Substitutions in an antibody Fv directed at the RCK C-terminal domain of TrkA

An arginine projecting from a helix is the most distinctive residue of this site, which also takes in a nearby lysine and an acidic loop. The target is the RCK C-terminal domain of Trk system potassium uptake protein TrkA homolog 2 from Methanosarcina mazei. None of the binders has been made or assayed; all structures and binding effects are predictions.

Target sequence: IDAEMFAGGKVQMMEFAIRPDNRLVGKRMQDIELEDCCIVSAIFRNNDIIIPHGDDFIKANDHMVVVGKPRAMADLENVFGN

Starting Fv: VH: QVQLQESGPGLVKPSETLSLTCTVSGFEGNPGYAHWVRQAPGKGLEWLGVIENGGNTEYNTPFTSRLTISVDTSKNQFSLKLSSVTAADTAVYYCAREWLAVMRHWGQGTLVTVSS VL: EIVLTQSPDFQSVTPKEKVTITCRASQSVGNDLHWYQQKPDQSPKLLIKHASKLHSGIPSRFSGSGSGTDFTLTINSLEAEDAATYYCQQDYSELDTFGQGTKLEIK

Predicted structure:
């Protein structure tokens, strides 16, 4: 939804809303394949800010704040939008 | 399971246009970046170009005047056209899908021979 | 254009030995360097992504290291099935490039 560019365009930050029917709902952060391109830096949930760890679960209507390589961001819409 | 399959004529005459299609299956959502890579017999991999879902392309420098990569999102297909071919264009042609900034999924490849 | 130069071009190795393959980039590519394995008559298969991350399903005897311009693929305790050609690839620039390849044969 929102995007910010850093480091001369080499790093991008984006926010993704998790729809209730998304396949990621109920999975742990450690089970998402985002290793070297991207990291989930924060989750907005019910007006709370969560700094996620590997054992945190993804819930419906979470907003995932992702920092990573710009080239991967279009794919993340397919990850978090599904 | 994401699968890619190249299709098209295996024999093309010199000076004509090589035309291939890559069909992507087993993927839901926007396909992201799609690449074409070729390999001449006994040689290494040569990157040809990439197209994103919105139609933007980047072509390897030697091919900018001859290469067209296109996408048909309604059919989940990517196409390659290489004009004015010669024997030097004989190769196995691969399509590959980029996922999370890496070419993760590759087709089986299709041999195209340029011969009279 | 970023040129990737692999070394060696060819190596004949004994099973169980450690094998090291290098890739040198003509300019820095950060960690945007990936390794592929290609067996005869097969398409390339991703091994290592972003210089050092093992791709899902790849045996732990494979590892990668490096950043910037100098990168290494290591096969610890080589197995017969590892006979293949190995390629490095960069996508740091808009124009991707591959190394020329390193062919490994098993004695």
């Amino acid at each position: 939804i929102d995007a910010e560019m850093f480091a001369g365009g080499k790093v991008q930050m984006m926010e993704f809303a998790i729809r209730p029917d998304n396949r990621l709902v109920g999975k742990r952060m450690q089970d998402i394949e985002l290793e070297d391109c991207c990291i989930v830096s924060a989750i907005f949930r019910n007006n709370d800010i969560i700094i996620p760890h590997g054992d945190d679960f993804i819930k419906a209507n979470d907003h995932m704040v992702v920092v990573g390589k710009p080239r991967a961001m279009a794919d993340l819409e397919n990850v978090f939008g599904n | 399971q994401v699968q890619l399959q190249e299709s098209g004529p295996g024999l093309v005459k010199p000076s004509e246009t090589l035309s291939l299609t890559c069909t992507v299956s087993g993927f839901e959502g926007n396909p992201g970046y799609a690449h074409w890579v070729r390999q001449a017999p006994g040689k290494g991999l040569e990157w040809l170009g990439v197209i994103e879902n919105g139609g933007n392309t980047e072509y390897n420098t030697p091919f900018t005047s001859r290469l067209t990569i296109s996408v048909d999102t309604s059919k989940n297909q990517f196409s390659l056209k290489l004009s004015s071919v010669t024997a030097a264009d004989t190769a196995v042609y691969y399509c590959a899908r980029e996922w999370l900034a890496v070419m993760r999924h590759w087709g089986q490849g299709t041999l195209v021979t340029v011969s009279s | 254009e970023i040129v990737l130069t692999q070394s060696p071009d060819f190596q004949s190795v004994t099973p169980k030995e450690k094998v090291t393959i290098t890739c040198r980039a003509s300019q820095s590519v950060g960690n945007d360097l990936h390794w592929y394995q290609q067996k005869p008559d097969q398409s390339p298969k991703l091994l290592i992504k972003h210089a050092s991350k093992l791709h899902s399903g790849i045996p732990s005897r494979f590892s990668g290291s490096g950043s910037g311009t100098d990168f290494t693929l290591t096969i610890n305790s080589l197995e017969a099935e590892d006979a293949a050609t190995y390629y490095c690839q960069q996508d740091y620039s808009e124009l991707d490039t591959f190394g020329q390849g390193t062919k490994l044969e098993i004695k």

Binder residues carry the prefix H: (heavy chain) or L: (light chain), and target residues carry none. Numbering is sequential along each chain. Each candidate derives from the template, the best design so far, and is compared with it.

(1) The first candidate combines H:E28Q, H:E98Q and L:N31Q. In the starting design, H:Glu28 forms a salt bridge with Arg23, H:Glu98 forms one with Arg71, and L:Asn31 hydrogen-bonds to Lys69. The candidate ranks far lower and yields no reliable bound structure. Neutralizing the acidic partners of both arginines is a plausible cause, although the substitutions cannot be separated.

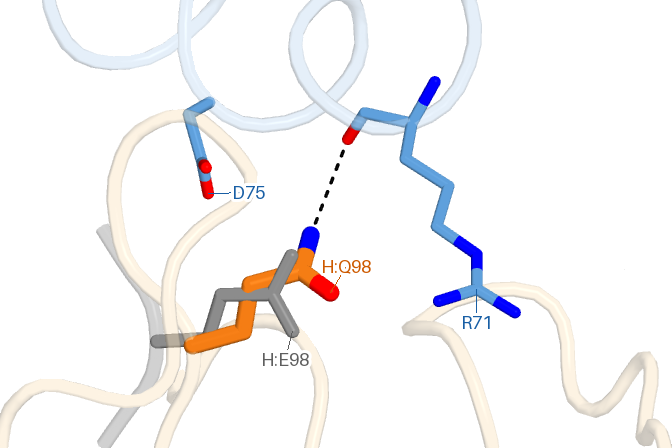
H:E98Q is shown with Arg71 and Asp75, with the old side chain in gray, the new one in orange and target residues in blue. These views use one predicted model apiece and draw its polar contacts as dashes; the discussion ignores those that don't recur across predictions.

(2) H:A34V and H:R104E alter CDR-H1 and CDR-H3 residues that have no stable contact with the target. The ranking is essentially unchanged, and the template is kept. Neither new side chain engages the target, which probably explains the indifference despite some rearranged contacts elsewhere.

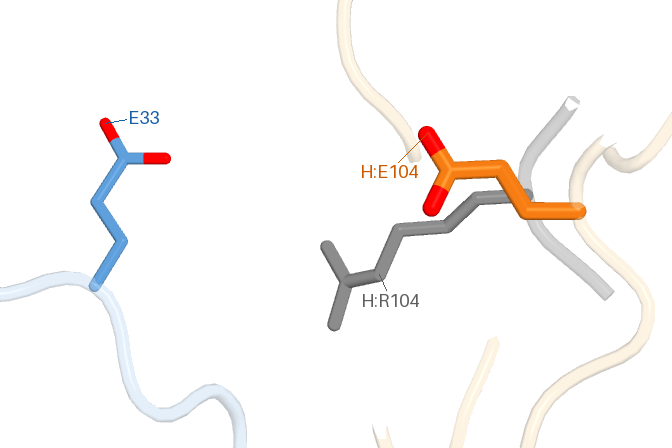
H:R104E is shown with target Glu33.

(3) H:E98S and L:N31K replace partners of Arg71 and Lys69, respectively, while H:R104E changes an unengaged residue. The set is expected neither to help nor to hurt, and is not retained. H:Ser98 only grazes Arg71 and Asp75, and L:Lys31 holds no contact. New hydrogen bonds from H:Asn30 to Glu77 and from H:Tyr33 to the Pro70 backbone may offset the losses.

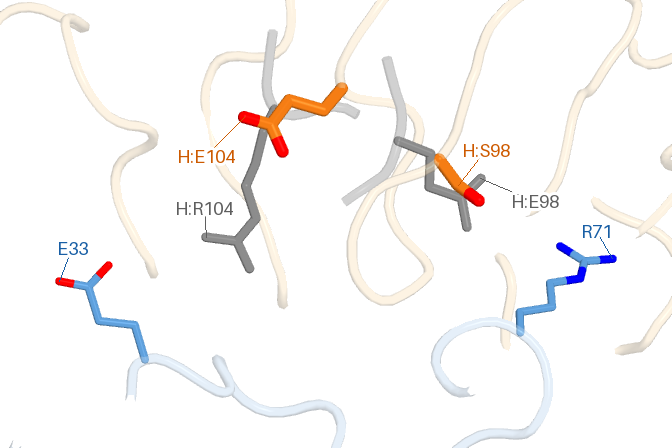
H:E98S and H:R104E are shown with target Glu33 and Arg71.

(4) H:W99R replaces a tryptophan lying against helical Asp75, Asn78 and Val79, and L:D96E lengthens an acid paired with Arg71. Together they are predicted to impair binding, and the complex cannot be modelled with confidence. Arginine may be a poor replacement for the broad indole ring, or the longer acid may misplace its charge.

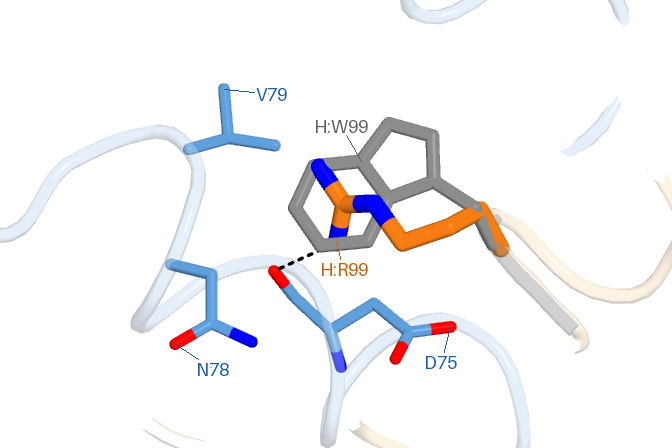
H:W99R is shown with target Asp75, Asn78 and Val79.

(5) This candidate carries H:E28L, H:Y33R and L:K53H. Beforehand, H:Glu28 pairs with Arg23, H:Tyr33 rests on Arg71, and L:Lys53 hardly reaches Glu35 and Asp36. The modelled interface improves, and the candidate becomes the template. L:His53 lies against Asp36 and hydrogen-bonds to it, while framework L:Lys49 gains a salt bridge with Glu35. H:Leu28 merely brushes Asn78, and H:Arg33 contacts Arg71 despite their like charges. A better grip on the acidic loop may outweigh these apparent costs.

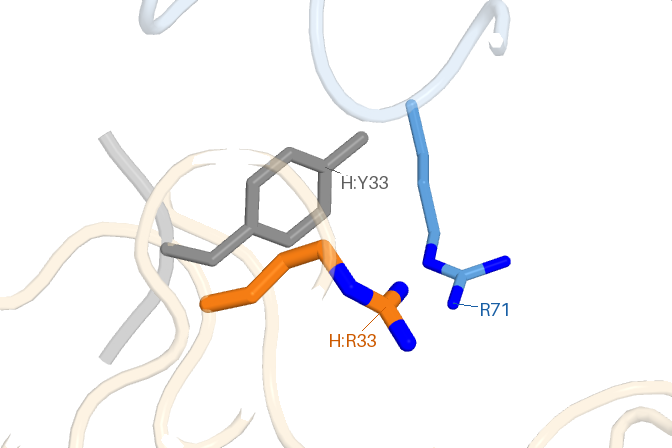
H:Y33R is shown with target Arg71.

(6) H:G29Y adds a side chain where there is no steady contact, and L:D91Y replaces an aspartate salt-bridged to Arg71. The candidate ranks slightly higher, and both substitutions are carried forward. H:Tyr29 reaches Arg23, while L:Tyr91 lies against Arg71 and makes a backbone hydrogen bond to it. Aromatic packing on the arginines may just exceed the value of the lost charge pair.

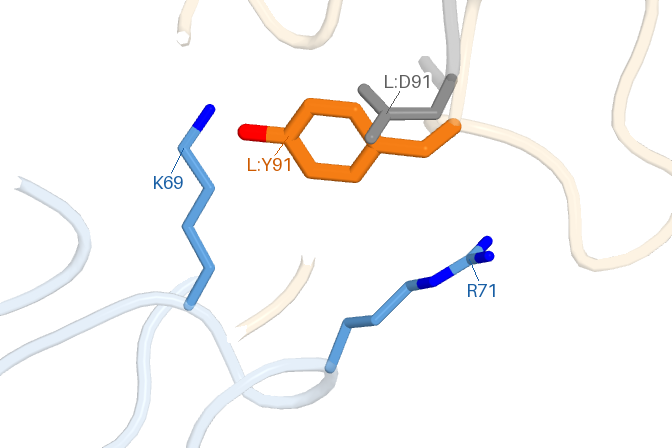
L:D91Y is shown with target Lys69 and Arg71.

(7) H:E98S removes an acid paired with Arg71, and L:H53K replaces the ring resting on Asp36. The modelled interface deteriorates sharply, leaving no dependable pose. H:Ser98 is tolerated in candidate 3, so the cause may be the loss of histidine or a greater need for the acid now that H:Arg33 lies near Arg71.

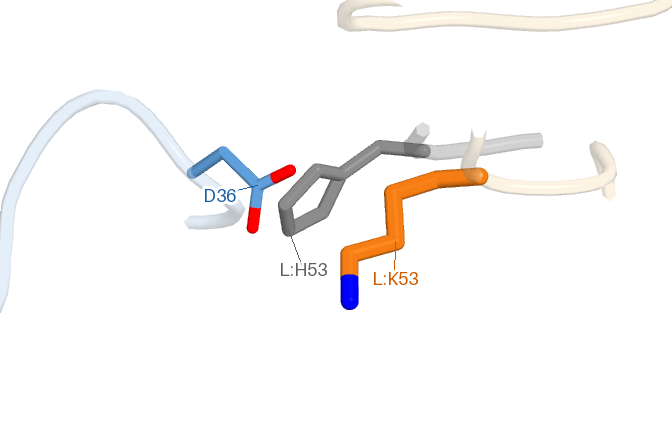
L:H53K is shown with target Asp36.

(8) H:A101G, H:R104A and L:Y91D come next. In the template, H:Ala101 touches Arg71 and Ala72, H:Arg104 now forms a salt bridge with Glu35, and L:Tyr91 lies on Arg71. The combination is expected to hurt. L:Asp91 regains its salt bridge, but H:Gly101 makes only faint contact, H:Ala104 is disengaged, and H:Leu100 loses its packing against Asp75 and Leu76. A looser CDR-H3 probably costs more than the restored pair returns.

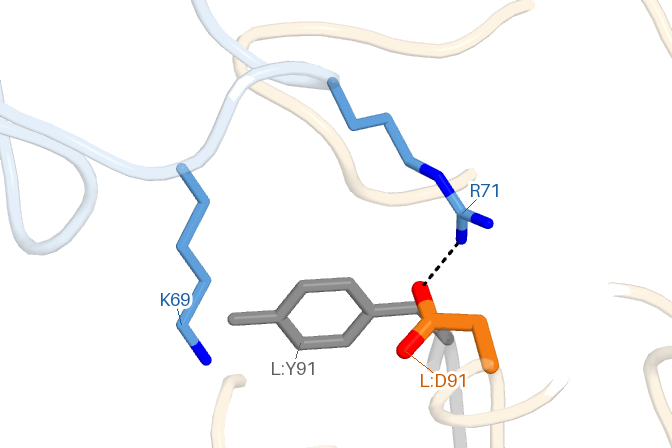
L:Y91D is shown with target Lys69 and Arg71.

(9) H:E52N changes a residue without stable contacts, H:R104D reverses the charge facing Glu35, and L:H53K alters a neighbor of Asp36. This candidate ranks lower. L:Lys53 still touches Asp36, but the salt bridge from H:104 is gone, and H:Leu100 and H:Ala101 lose some packing. An acid at H:104 may matter here, unlike in candidates 2 and 3, because the arginine it replaces now has a partner.

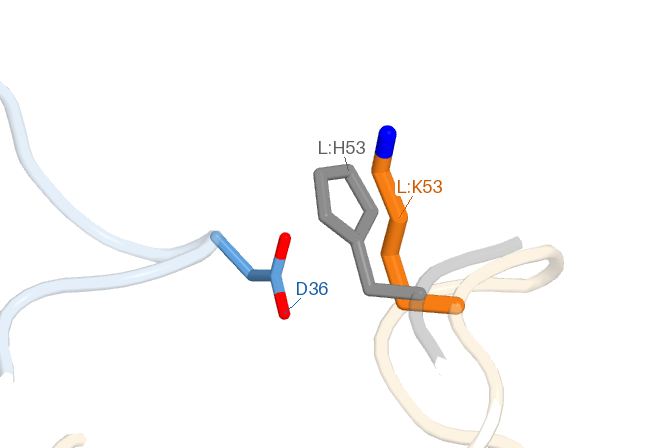
L:H53K is shown beside target Asp36.

(10) H:E98W and L:D32Q replace the acids paired with Arg71 and Lys69, respectively. They are predicted to impair binding severely, and no trustworthy complex emerges. Lost charge complementarity is the likely reason, perhaps compounded by the bulk of tryptophan.

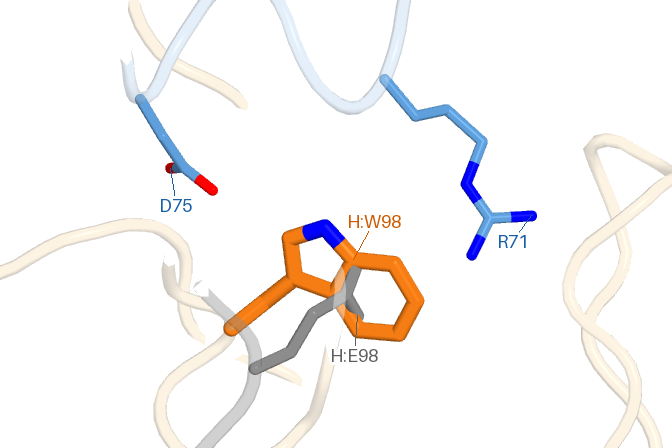
H:E98W is shown with target Arg71 and Asp75.

(11) H:A101G deletes the methyl group touching Arg71 and Ala72, while L:H53R replaces the histidine on Asp36. The result ranks far lower, with an uncertain placement on the target. Although arginine complements Asp36 in charge, it may fit less well than a compact ring, and glycine may loosen CDR-H3.

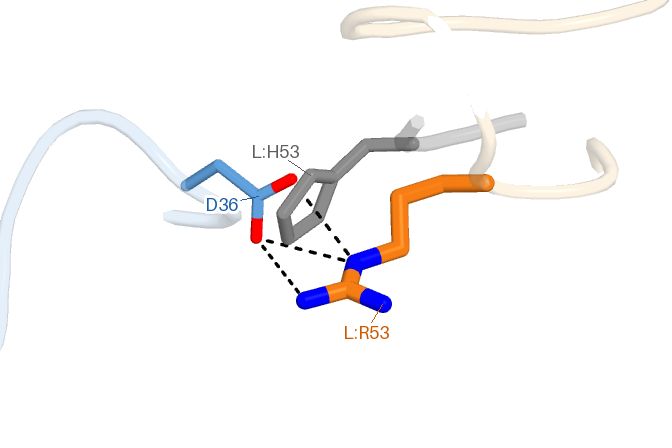
L:H53R is shown with target Asp36.

(12) H:A101G and L:Y91D, both at residues contacting Arg71, are joined by L:N31K at a hydrogen-bond partner of Lys69. The set is expected to hurt greatly. No reliable structure is available, but reduced packing around Arg71 could contribute. L:Lys31 may also repel Lys69, although candidate 3 accommodates it.

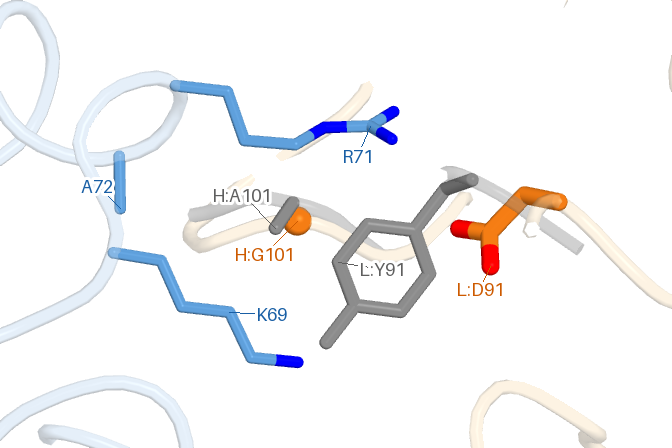
L:Y91D and H:A101G are shown with target Lys69, Arg71 and Ala72.

(13) H:E98A and L:Y91D change an acid and a ring that engage Arg71, and L:H53R changes the ring on Asp36. The modelled interface deteriorates markedly, and the binding geometry is unresolved. An acid at L:91 may not substitute for one at H:98, or the lost histidine may dominate.

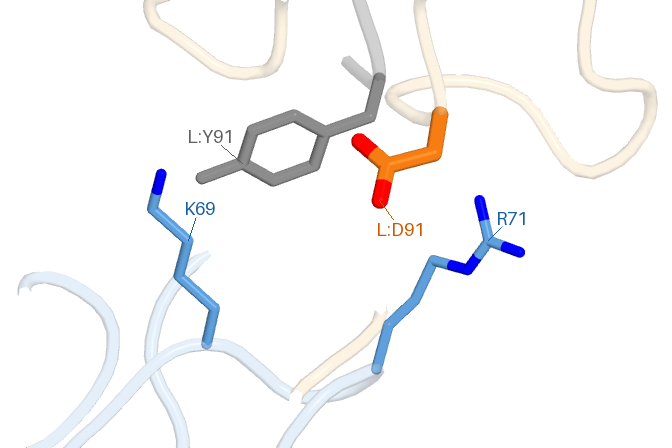
L:Y91D is shown near target Lys69 and Arg71.

(14) H:E98Q neutralizes the glutamate paired with Arg71, and H:V102I enlarges a valine that only skims Glu35. The candidate ranks lower. H:Ile102 now packs against Glu35, but H:Gln98 leaves Arg71 and H:Leu100 loses packing on the helix. The added bulk apparently does not repay the missing salt bridge.

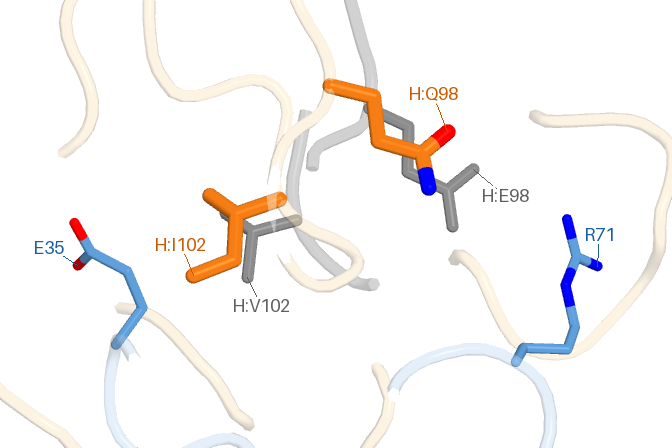
H:E98Q and H:V102I are shown with target Glu35 and Arg71.

(15) H:N30K, L:H53K and L:Y91D replace residues resting on Asn78, Asp36 and Arg71, respectively. These substitutions are predicted to impair binding. L:Lys53 keeps its contact and L:Asp91 adds a salt bridge, yet H:Lys30 disengages and L:Lys49 no longer pairs with Asp36. Those losses may account for the decline.

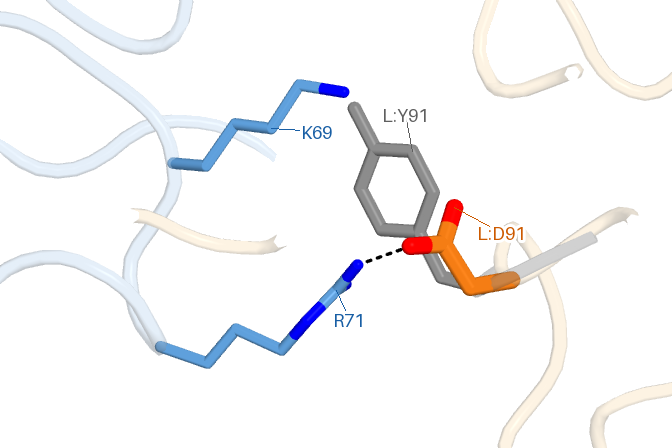
L:Y91D is shown alongside target Lys69 and Arg71.

(16) H:E52D, H:A101V and L:E94D are combined. H:Glu52 has no stable contact, H:Ala101 touches Arg71 and Ala72, and L:Glu94 only grazes Arg71. The candidate ranks higher and becomes the template. H:Val101 keeps the same partners, and the shortened acids remain peripheral. Elsewhere, H:Tyr29 gains packing against Asn78 and Val79, H:Asn30 hydrogen-bonds to Asn78, and L:Tyr91 loses its packing on Arg71. Valine may fill the space beside the helix better, but its effect is not isolated.

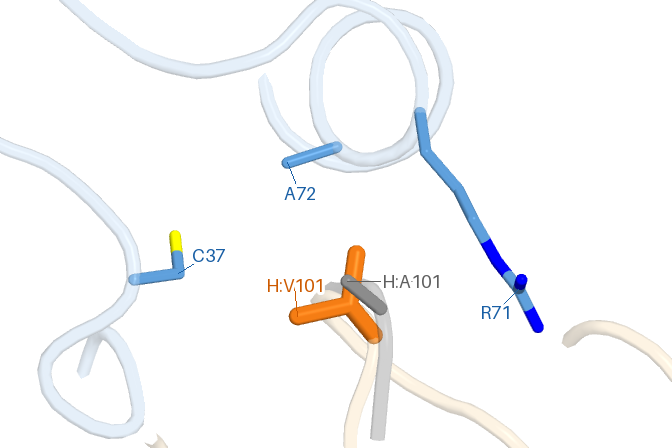
H:A101V is shown with target Cys37, Arg71 and Ala72.

(17) H:N30E, H:V102Y and L:H50N follow. H:Asn30 hydrogen-bonds to Asn78, H:Val102 touches Glu35, and L:His50 bonds to the backbone of Glu35 and Asp36 while covering Asp36 and Cys37. The modelled interface deteriorates. H:Tyr102 still contacts Glu35, but H:Glu30 scarcely meets Asn78, and L:Asn50 retains only the bond to the Asp36 backbone. A weaker hold on both helix and loop is the probable explanation.

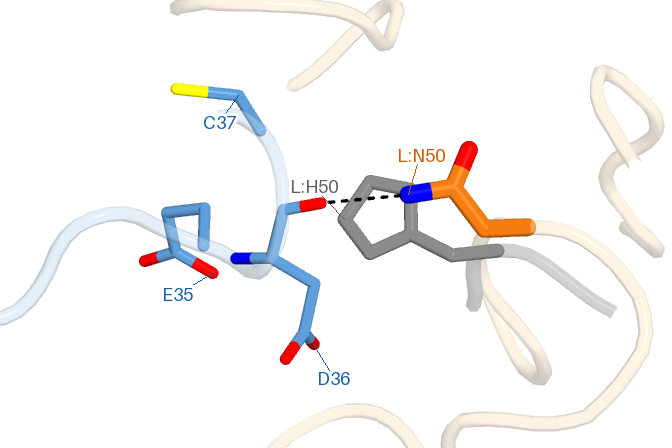
L:H50N is shown with target Glu35, Asp36 and Cys37.

Candidate 16 is the best design overall and ranks far higher than the start, although its predicted interface carries only moderate confidence. It accumulates H:E28L, H:G29Y, H:Y33R, H:E52D, H:A101V, L:K53H, L:D91Y and L:E94D.

Final Fv: VH: QVQLQESGPGLVKPSETLSLTCTVSGFLYNPGRAHWVRQAPGKGLEWLGVIDNGGNTEYNTPFTSRLTISVDTSKNQFSLKLSSVTAADTAVYYCAREWLVVMRHWGQGTLVTVSS VL: EIVLTQSPDFQSVTPKEKVTITCRASQSVGNDLHWYQQKPDQSPKLLIKHASHLHSGIPSRFSGSGSGTDFTLTINSLEAEDAATYYCQQYYSDLDTFGQGTKLEIK

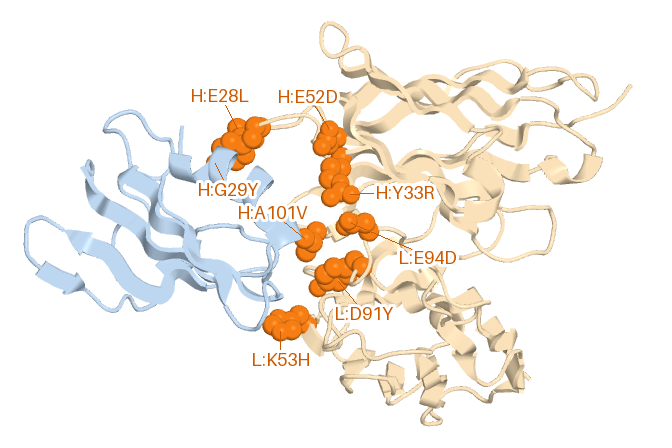
The final complex is shown with the target in pale blue, the binder in pale orange and side chains that differ from the start as orange spheres.

The predictions favor a binder that meets the target's basic residues with acids: H:Glu98 and L:Asp96 at Arg71, and L:Asp32 at Lys69. On the acidic loop around Glu35 and Asp36, they favor positive charges at H:104 and L:49, with histidines at L:50 and L:53 for packing and hydrogen bonds. Along the helix, they favor hydrophobic or aromatic side chains in H:Trp99, H:Leu100, H:Val101 and H:Tyr29, together with the neutral amide of H:Asn30 facing Asn78.

Charge matching alone appears insufficient, since candidates that restore aspartate at L:91 or exchange L:His53 for lysine or arginine all rank lower. The predictions also disfavor glycine at H:101, charged residues at H:30 and, in every background but one, removal of H:Glu98. Because substitutions always occur in groups, each of these positional preferences remains an inference.